# Designing a minibinder for the twitching motility protein PilT

The target is the bacterial twitching motility protein PilT.

Target sequence: MRLLLDTQVFLWMVAGSHRMPGALRERVCARDVSVWLSAASVWELAIKQGLGRIDLPGPAAEFAIAERTRHRITALPIDEAAIAHLPKLPDIHSDPFDRLLVCQAIEHELTLVSADRILRRYPIKTLWAGEES

Starting binder sequence: MSEEEILEELRRSLGRMSLEQLKRFDEQMYRAEKRIQRRIDDSDGENREENIKLLARYFRASMILNFRIDRVKRERERRRRRR

Computed backbone of the complex, before any changes:
Amino acid sequence: MRLLLDTQVFLWMVAGSHRMPGALRERVCARDVSVWLSAASVWELAIKQGLGRIDLPGPAAEFAIAERTRHRITALPIDEAAIAHLPKLPDIHSDPFDRLLVCQAIEHELTLVSADRILRRYPIKTLWAGEES
Amino acid sequence: MSEEEILEELRRSLGRMSLEQLKRFDEQMYRAEKRIQRRIDDSDGENREENIKLLARYFRASMILNFRIDRVKRERERRRRRR
């Protein structure tokens, strides 16, 4: 199984928050599962931290790189092939970071791990609390 | 009182709490978050937007709390290993 974490799930995972269901955490941590964190999520954290909208234990980019490395999460760069999907997405919502993650999930055939029910409306596989789309 | 002043008071309060108190506070926060989320799911437009903003504040506070809990757990683990 090949998973792409959204930004919020990444934060819950690395903080050890029980807001991420235990069954989902076990699946994400399974040995036969590959997990990615997008550069878009790292950028989102940096922007939100600079705007005072999130509190992290250190500078966002350094924090995200250290924590994803510690959790053996692979970095996913933003590639132009993924971006090319943007104009083809239905107009479901306006969050540019989420829409880019959807594009990356399409391009790289990843299952997007997110609590956000709106993302289930996109033509992608999603995962939350054992539910697959 | 500004949001930054509220969060700074939160940090001071969390610094005085035991791990058990921190976990209990986290459970209380999570229950509040779930209630707010239900209101968002059931709400009309005006109350929905207000509740979305409130949930964002809870998310910010919950990150402070969860990283504090994680740090205290790591410190307890280190002390046990040294004995």
């Amino acid at each position: 199984m090949r998973l792409l974490l959204d930004t919020q799930v990444f934060l819950w995972m690395v903080a050890g928050s029980h807001r991420m269901p235990g069954a989902l955490r076990e699946r994400v941590c399974a040995r036969d599962v590959s997990v990615w964190l997008s550069a878009a999520s790292v950028w989102e954290l940096a922007i939100k931290q600079g705007l005072g909208r999130i509190d992290l234990p250190g500078p966002a980019a350094e924090f995200a790189i250290a924590e994803r490395t510690r959790h053996r999460i692979t970095a996913l760069p933003i590639d132009e092939a993924a971006i090319a999907h943007l104009p083809k997405l239905p107009d479901i919502h306006s969050d540019p970071f989420d829409r880019l993650l959807v594009c990356q999930a399409i391009e790289h055939e990843l299952t997007l791990v997110s609590a956000d029910r709106i993302l289930r409306r996109y033509p992608i596989k999603t995962l939350w609390a054992g539910e697959e789309s | 009182m500004s949001e930054e002043e509220i969060l700074e008071e939160l940090r001071r309060s969390l610094g005085r709490m035991s791990l058990e108190q921190l976990k209990r506070f986290d459970e209380q926060m999570y229950r509040a978050e779930k209630r707010i989320q239900r209101r968002i799911d059931d709400s009309d437009g005006e109350n929905r937007e207000e509740n979305i903003k409130l949930l964002a504040r809870y998310f910010r506070a919950s990150m402070i709390l969860n990283f504090r809990i994680d740090r205290v757990k790591r410190e307890r683990e280190r002390r046990r290993r040294r004995r």

All structures here are computed, and every effect on binding is a judgment drawn from a prediction model's assessment of the interface, not a measurement.

## The third helix and the target's D55 loop

Trial 1 swaps F to Y at position 59 of the binder, where the phenylalanine rests against the target's Q8, L11 and I54. The swap is expected to reduce affinity, so the starting design remains the incumbent, the best so far. The tyrosine lies against target W12 instead, perhaps because its hydroxyl fits poorly in the largely nonpolar original site.

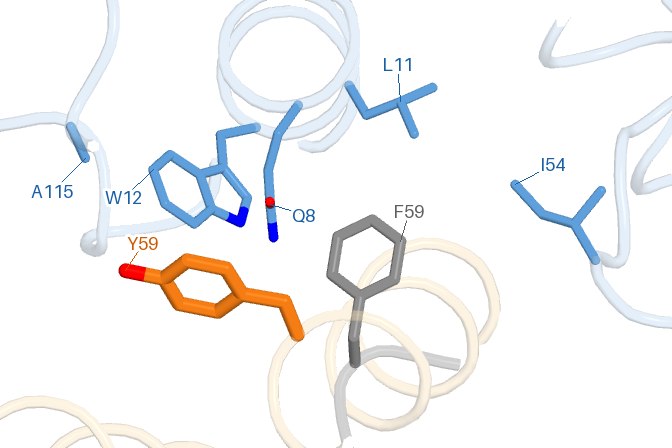
F to Y at position 59 near target Q8, L11, W12 and I54, with the old side chain gray, the new one orange and target residues blue. Each close-up shows one of several predicted models, with close polar atoms joined by dashes; the text counts only contacts that most of the models share.

Trial 2 swaps I to F at position 64, which leans on target D55. A large loss of affinity is expected. The model cannot place this binder reliably, and the ring may be too bulky to sit against the target's loop.

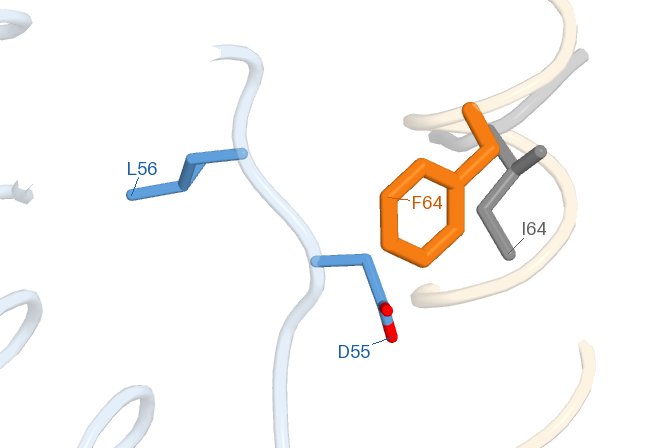
I to F at position 64, laid onto the incumbent's pose, beside target D55 and L56.

Trial 3 swaps R to K at position 11, which forms a salt bridge with target D55, and Q to R at position 28, which has no lasting target contact. The pair is expected to enhance affinity and joins the incumbent. Lysine keeps the bridge and R28 stays clear of the target, so the contacts do not explain the gain.

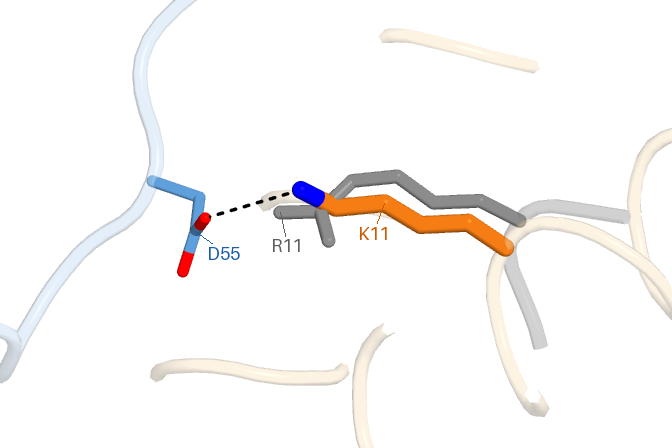
R to K at position 11 beside target D55.

## The nonpolar patch and the R19 rim

Trial 4 swaps M to A at position 63, which touches target L11 and I54, and F to Y at position 67, which nestles among target V14, A15, P57 and F63. Affinity is expected to fall sharply. No dependable bound arrangement emerges. Alanine may leave a gap, or the hydroxyl may be costly to bury.

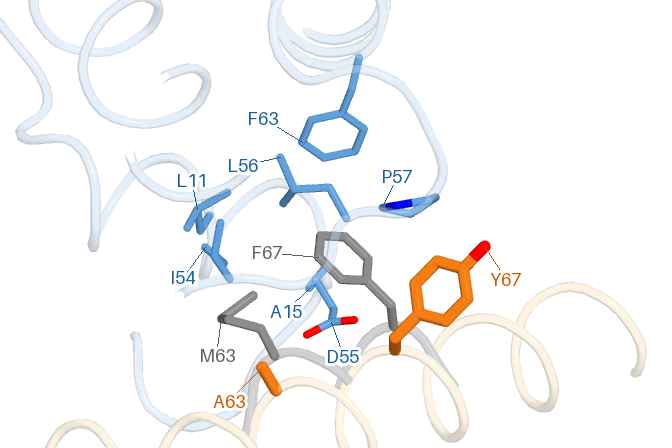
The swaps at positions 63 and 67, overlaid on the incumbent's pose, near target L11, A15, P57 and F63.

Trial 5 swaps K to Q at position 11, F to Q at 67, D to E at 70 and K to V at 73. K11 pairs with target D55, F67 covers the nonpolar patch, D70 touches target A15, and K73 has no steady partner. The set is expected to reduce affinity greatly. Docking becomes uncertain, plausibly because a salt bridge disappears while a polar amide replaces the ring.

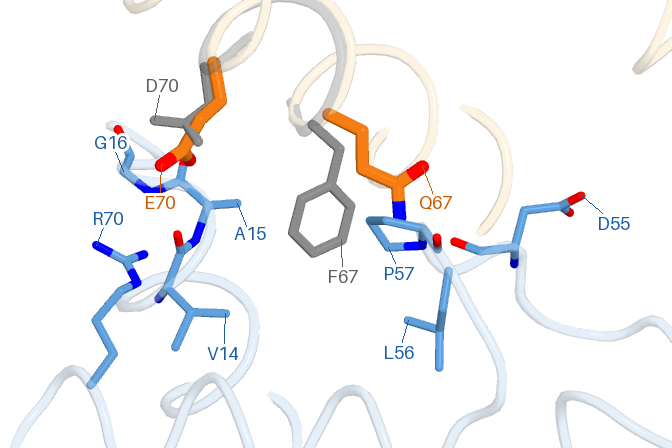
The swaps at positions 67 and 70, overlaid on the incumbent's pose, near target V14, A15, P57 and R70.

Trial 6 swaps E to I at position 33, M to Y at 63, N to S at 66 and F to M at 67. E33 bridges to target R19, N66 hydrogen-bonds to target S17, and M63 and F67 make the nonpolar contacts above. Much lower affinity is expected. With no trustworthy complex to inspect, the lost charge and the reshaped packing are both suspects.

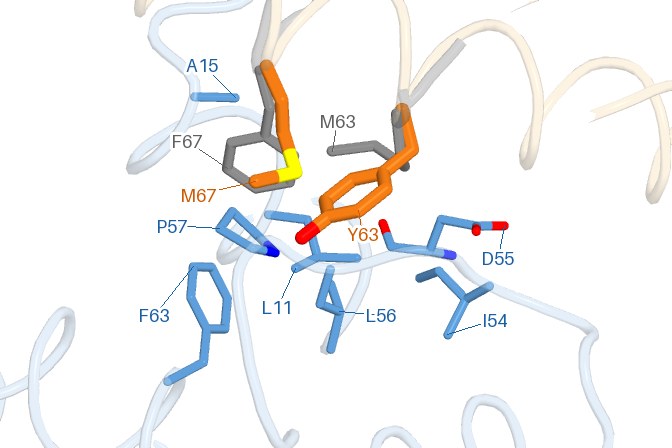
The swaps at positions 63 and 67, laid onto the incumbent's pose, near target L11, A15, I54 and F63.

Trial 7 swaps E to L at position 33, the partner of target R19, and R to W at position 74, which lies near the similarly charged target R70. Together they are expected to reduce affinity steeply. The binder's placement is unresolved, and any relief from repulsion may be outweighed by losing the salt bridge or adding a bulky ring.

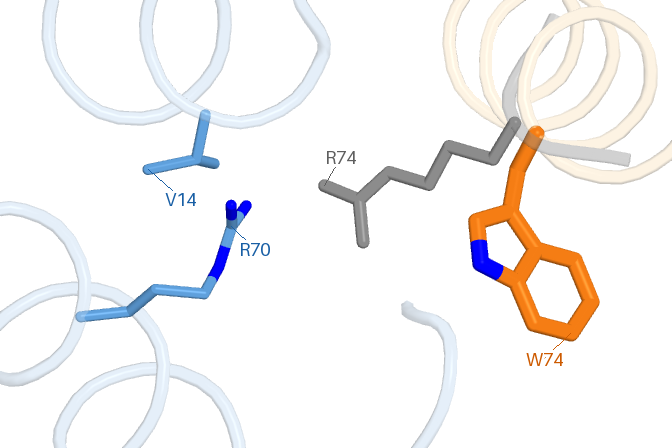
R to W at position 74, overlaid on the incumbent's pose, near target V14 and R70.

Trial 8 swaps Y to F at position 30, which lies against target R19, and F to R at position 67, on the nonpolar patch. The expected result is a large drop in affinity. The model settles on no clear complex. Putting a charge among nonpolar residues seems a likelier cause than removing a hydroxyl.

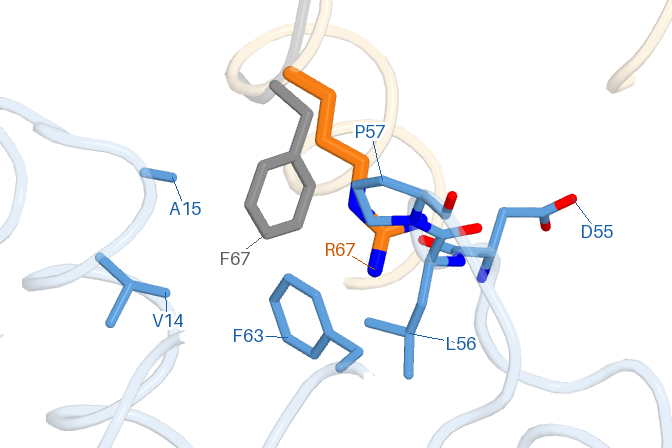
F to R at position 67, laid onto the incumbent's pose, near target V14, A15, P57 and F63.

Trial 9 swaps K to R at position 11, R to K at 60, N to L at 66 and F to L at 67. K11 and R60 both pair with target D55, and R60 also lies along target G52, R53 and I54, bonding to the glycine's backbone. N66 bonds to target S17, and F67 fills the patch. Affinity is expected to decline severely, and the binding mode is uncertain. Leucine cannot reproduce the asparagine's hydrogen bond or the ring's flat face, though no swap is isolated.

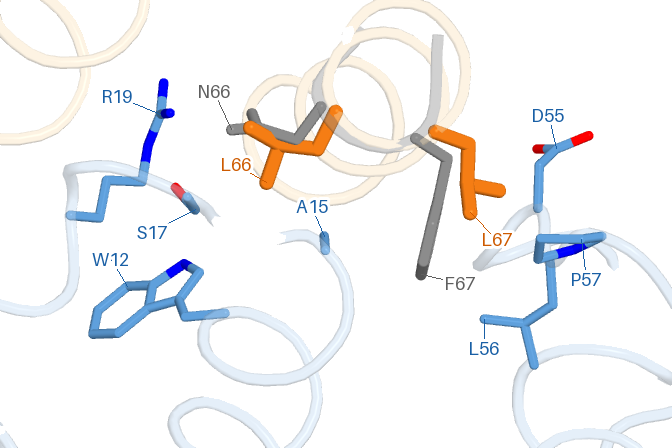
The leucine swaps at positions 66 and 67, overlaid on the incumbent's pose, near target A15, S17, R19 and P57.

Trial 10 swaps F to Y at position 59 again, now with K11 and R28 present. The phenylalanine still touches target Q8, L11 and I54. This time the swap is expected to reduce affinity greatly. No reliable placement results, again suggesting that the hydroxyl fits badly in these surroundings.

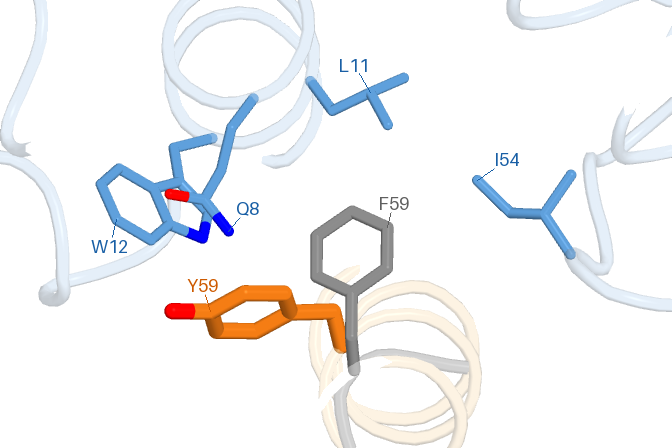
F to Y at position 59, laid onto the incumbent's pose, near target Q8, L11, W12 and I54.

Trial 11 swaps D to Y at position 26, Y to L at 30, D to E at 70 and K to R at 73. D26 pairs with target R19, Y30 rests on that arginine, D70 touches target A15, and K73 has no steady contact. A major loss of affinity is expected. The complex is poorly defined, perhaps because R19 loses both an acidic partner and an aromatic one.

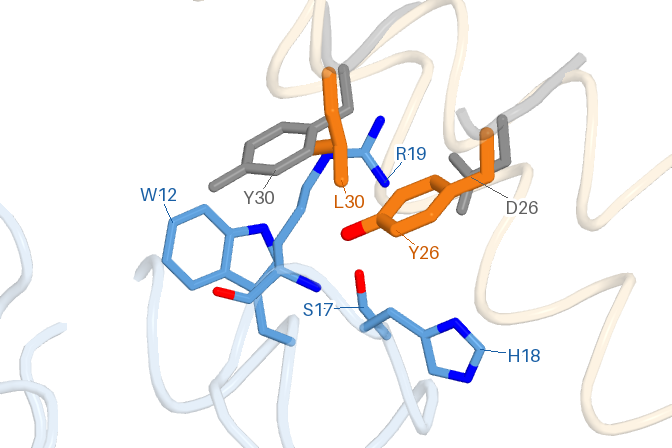
The swaps at positions 26 and 30, overlaid on the incumbent's pose, near target S17, H18 and R19.

## Around the target's Q8, R53 and R121

Trial 12 swaps Y to F at position 30, I to R at 52, F to Y at 59 and R to D at 60. Y30 rests on target R19, I52 has no steady partner, F59 touches target Q8, L11 and I54, and R60 engages the target loop from G52 to D55. The combination is expected to enhance affinity and becomes the incumbent.

D60 now forms salt bridges with target K48 and R53, while R52 pairs with target D116 and leans on I118. F30 lies against target H18 and R19, and Y59 against target Q8 and W12. Binder K11 gives up its bridge to D55. The new charge pairs may support a shifted fit that accommodates the tyrosine, but no single swap can take the credit.

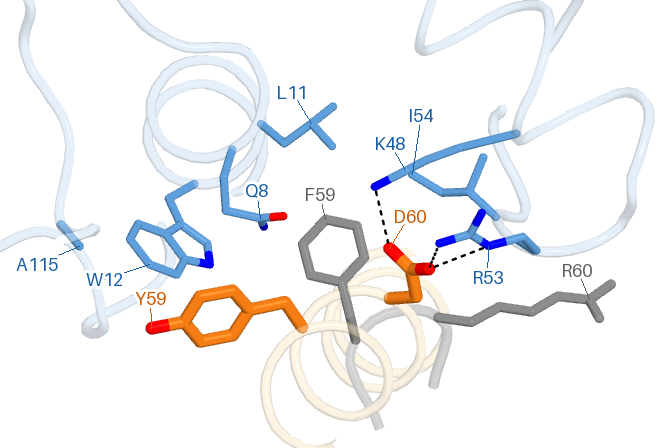
The swaps at positions 59 and 60 near target Q8, W12, K48 and R53.

Trial 13 swaps M to N at position 63, where the methionine touches target L11. This is expected to enhance affinity, and it is carried forward. The asparagine hydrogen-bonds to target Q8. The binder's first helix also engages: E3 pairs with target R53, L7 rests on it, and K11 bonds to the backbone of target G52. Although F67 loses contact with target P57, the compact amide probably lets the binder settle more favorably overall.

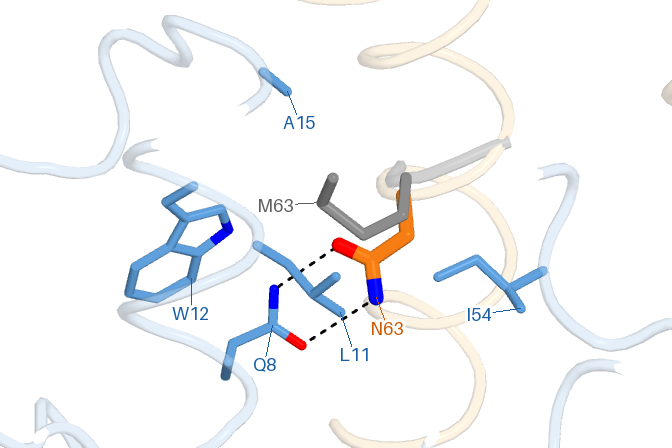
M to N at position 63 near target Q8, L11 and W12.

Trial 14 swaps R to E at position 48, which sits near the similarly charged target R121. Affinity is expected to stay about the same, and the incumbent stands. The glutamate forms a salt bridge with R121, but binder D26 and F30 lose touch with target H18, which may cancel the benefit.

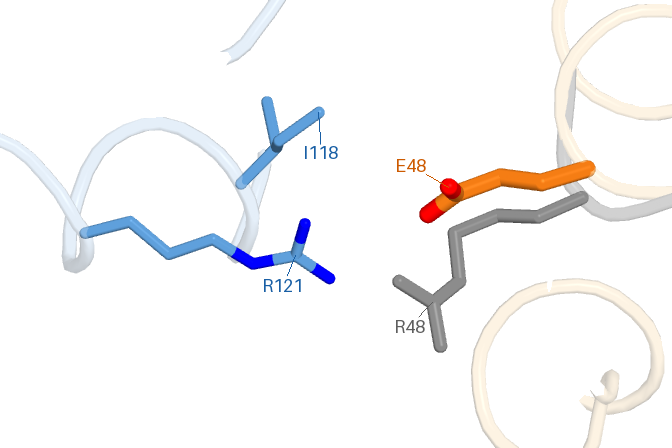
R to E at position 48 near target I118 and R121.

## The hydrogen-bond network and its flanks

Trial 15 swaps D to N at position 26, N to E at 63, N to D at 66 and R to H at 74. D26 engages target H18 and R19, N63 bonds to target Q8, N66 bonds to target S17 and R19, and R74 lies near target R70. These swaps are expected to reduce affinity substantially.

D66 keeps the S17 bond and gains a salt bridge to R19, N26 only hydrogen-bonds to R19, and H74 has no steady partner. E63 rests on target L11 without bonding to Q8, and the first helix loses its hold on target G52 and R53. A charge beside leucine may be part of the cost.

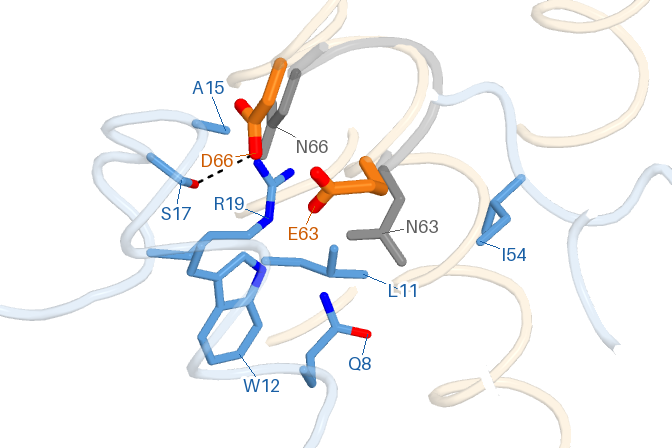
The swaps at positions 63 and 66 near target Q8, L11, S17 and R19.

Trial 16 swaps E to S at position 33, which pairs with target R19. On its own, this is expected to reduce affinity sharply. The model no longer docks the binder with confidence. Serine is short and neutral, so the salt bridge appears to be an anchor.

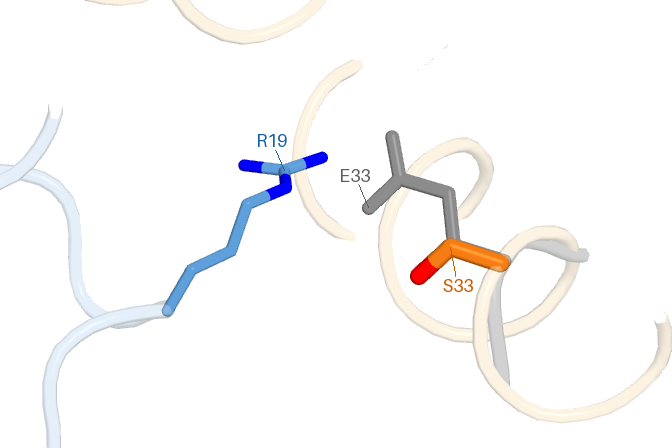
E to S at position 33, laid onto the incumbent's pose, beside target R19.

Trial 17 swaps E to V at position 4, L to V at 7, E to D at 33 and S to P at 62. E4 grazes target L51, L7 rests on target R53, E33 pairs with target R19, and S62 just brushes that arginine. Far lower affinity is expected, with no credible bound structure. Proline may disrupt the third helix, and aspartate may be too short to reach R19.

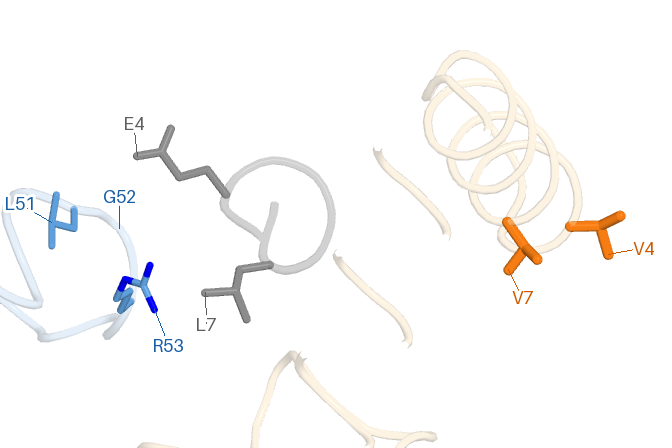
The valine swaps at positions 4 and 7, overlaid on the incumbent's pose, near target L51, G52 and R53.

Trial 18 swaps F to E at position 30, Q to E at 37, R to Q at 52 and N to A at 63. F30 covers target H18 and R19, Q37 has no steady contact, R52 engages target D116 and I118, and N63 bonds to target Q8. The expected reduction in affinity is large. E30 hydrogen-bonds to H18 and A63 touches target L11, while E37 and Q52 find no partner. Losing the aromatic packing, the D116 bridge and the first helix's contacts probably outweighs the new interactions.

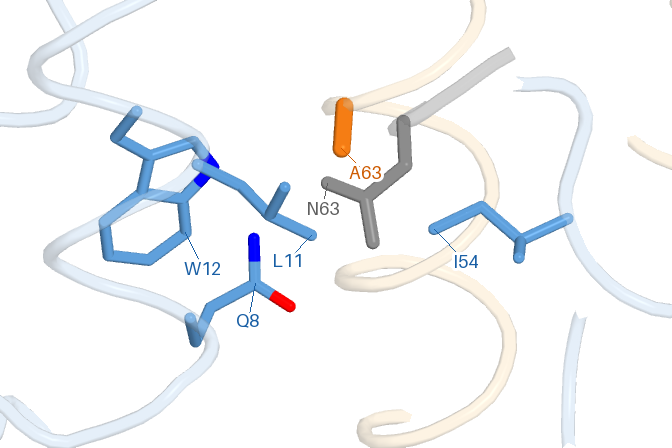
N to A at position 63 near target Q8, L11, W12 and I54.

Trial 19 swaps R to E at position 48, near target R121, and N to S at position 63, the partner of target Q8. The pair is expected to reduce affinity and is not kept. E48 bridges to R121 and serine still bonds to Q8, yet the first helix lets go of target G52 and R53. Because the swap at 48 made little difference alone, serine is the likelier cause, suggesting that asparagine's shape matters as well as its hydrogen bond.

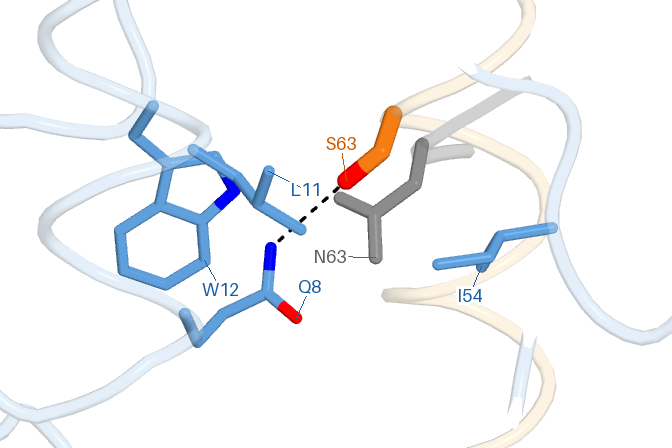
N to S at position 63 near target Q8, L11, W12 and I54.

## The whole interface

The best design overall comes from trial 13 and carries the swaps of trials 3, 12 and 13. Its interface is modelled with confidence, and it is expected to bind far more strongly than the starting design.

Final binder sequence: MSEEEILEELKRSLGRMSLEQLKRFDERMFRAEKRIQRRIDDSDGENREENRKLLARYYDASNILNFRIDRVKRERERRRRRR

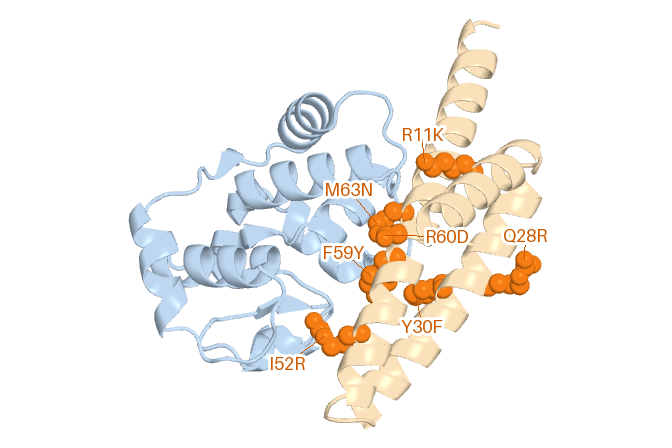
The final complex, with the target pale blue, the binder pale orange and side chains that differ from the start as orange spheres.

The predictions favor a nonpolar core surrounded by well-matched polar groups. In the core, binder F67 covers target L11, V14, A15, L56 and F63. Every variant replacing it fares much worse, although each carries other swaps too. Beside it, position 64 prefers isoleucine to the bulkier phenylalanine, and position 63 does best with asparagine, which bonds to target Q8 and appears to help the first helix reach target G52 and R53.

Around target R19, the predictions favor glutamate at binder position 33, supported by an acid at 26, an aromatic ring at 30 and a hydrogen-bonding side chain at 66. Binder D60 facing target K48, R52 facing target D116, and Y59 against target Q8 and W12 are favored as a group, along with F30.

The predictions argue against removing the charge at position 33, enlarging position 64, or introducing tyrosine at 59 without its companion swaps. An added salt bridge, as at position 48, brings no assured gain when contacts elsewhere slip.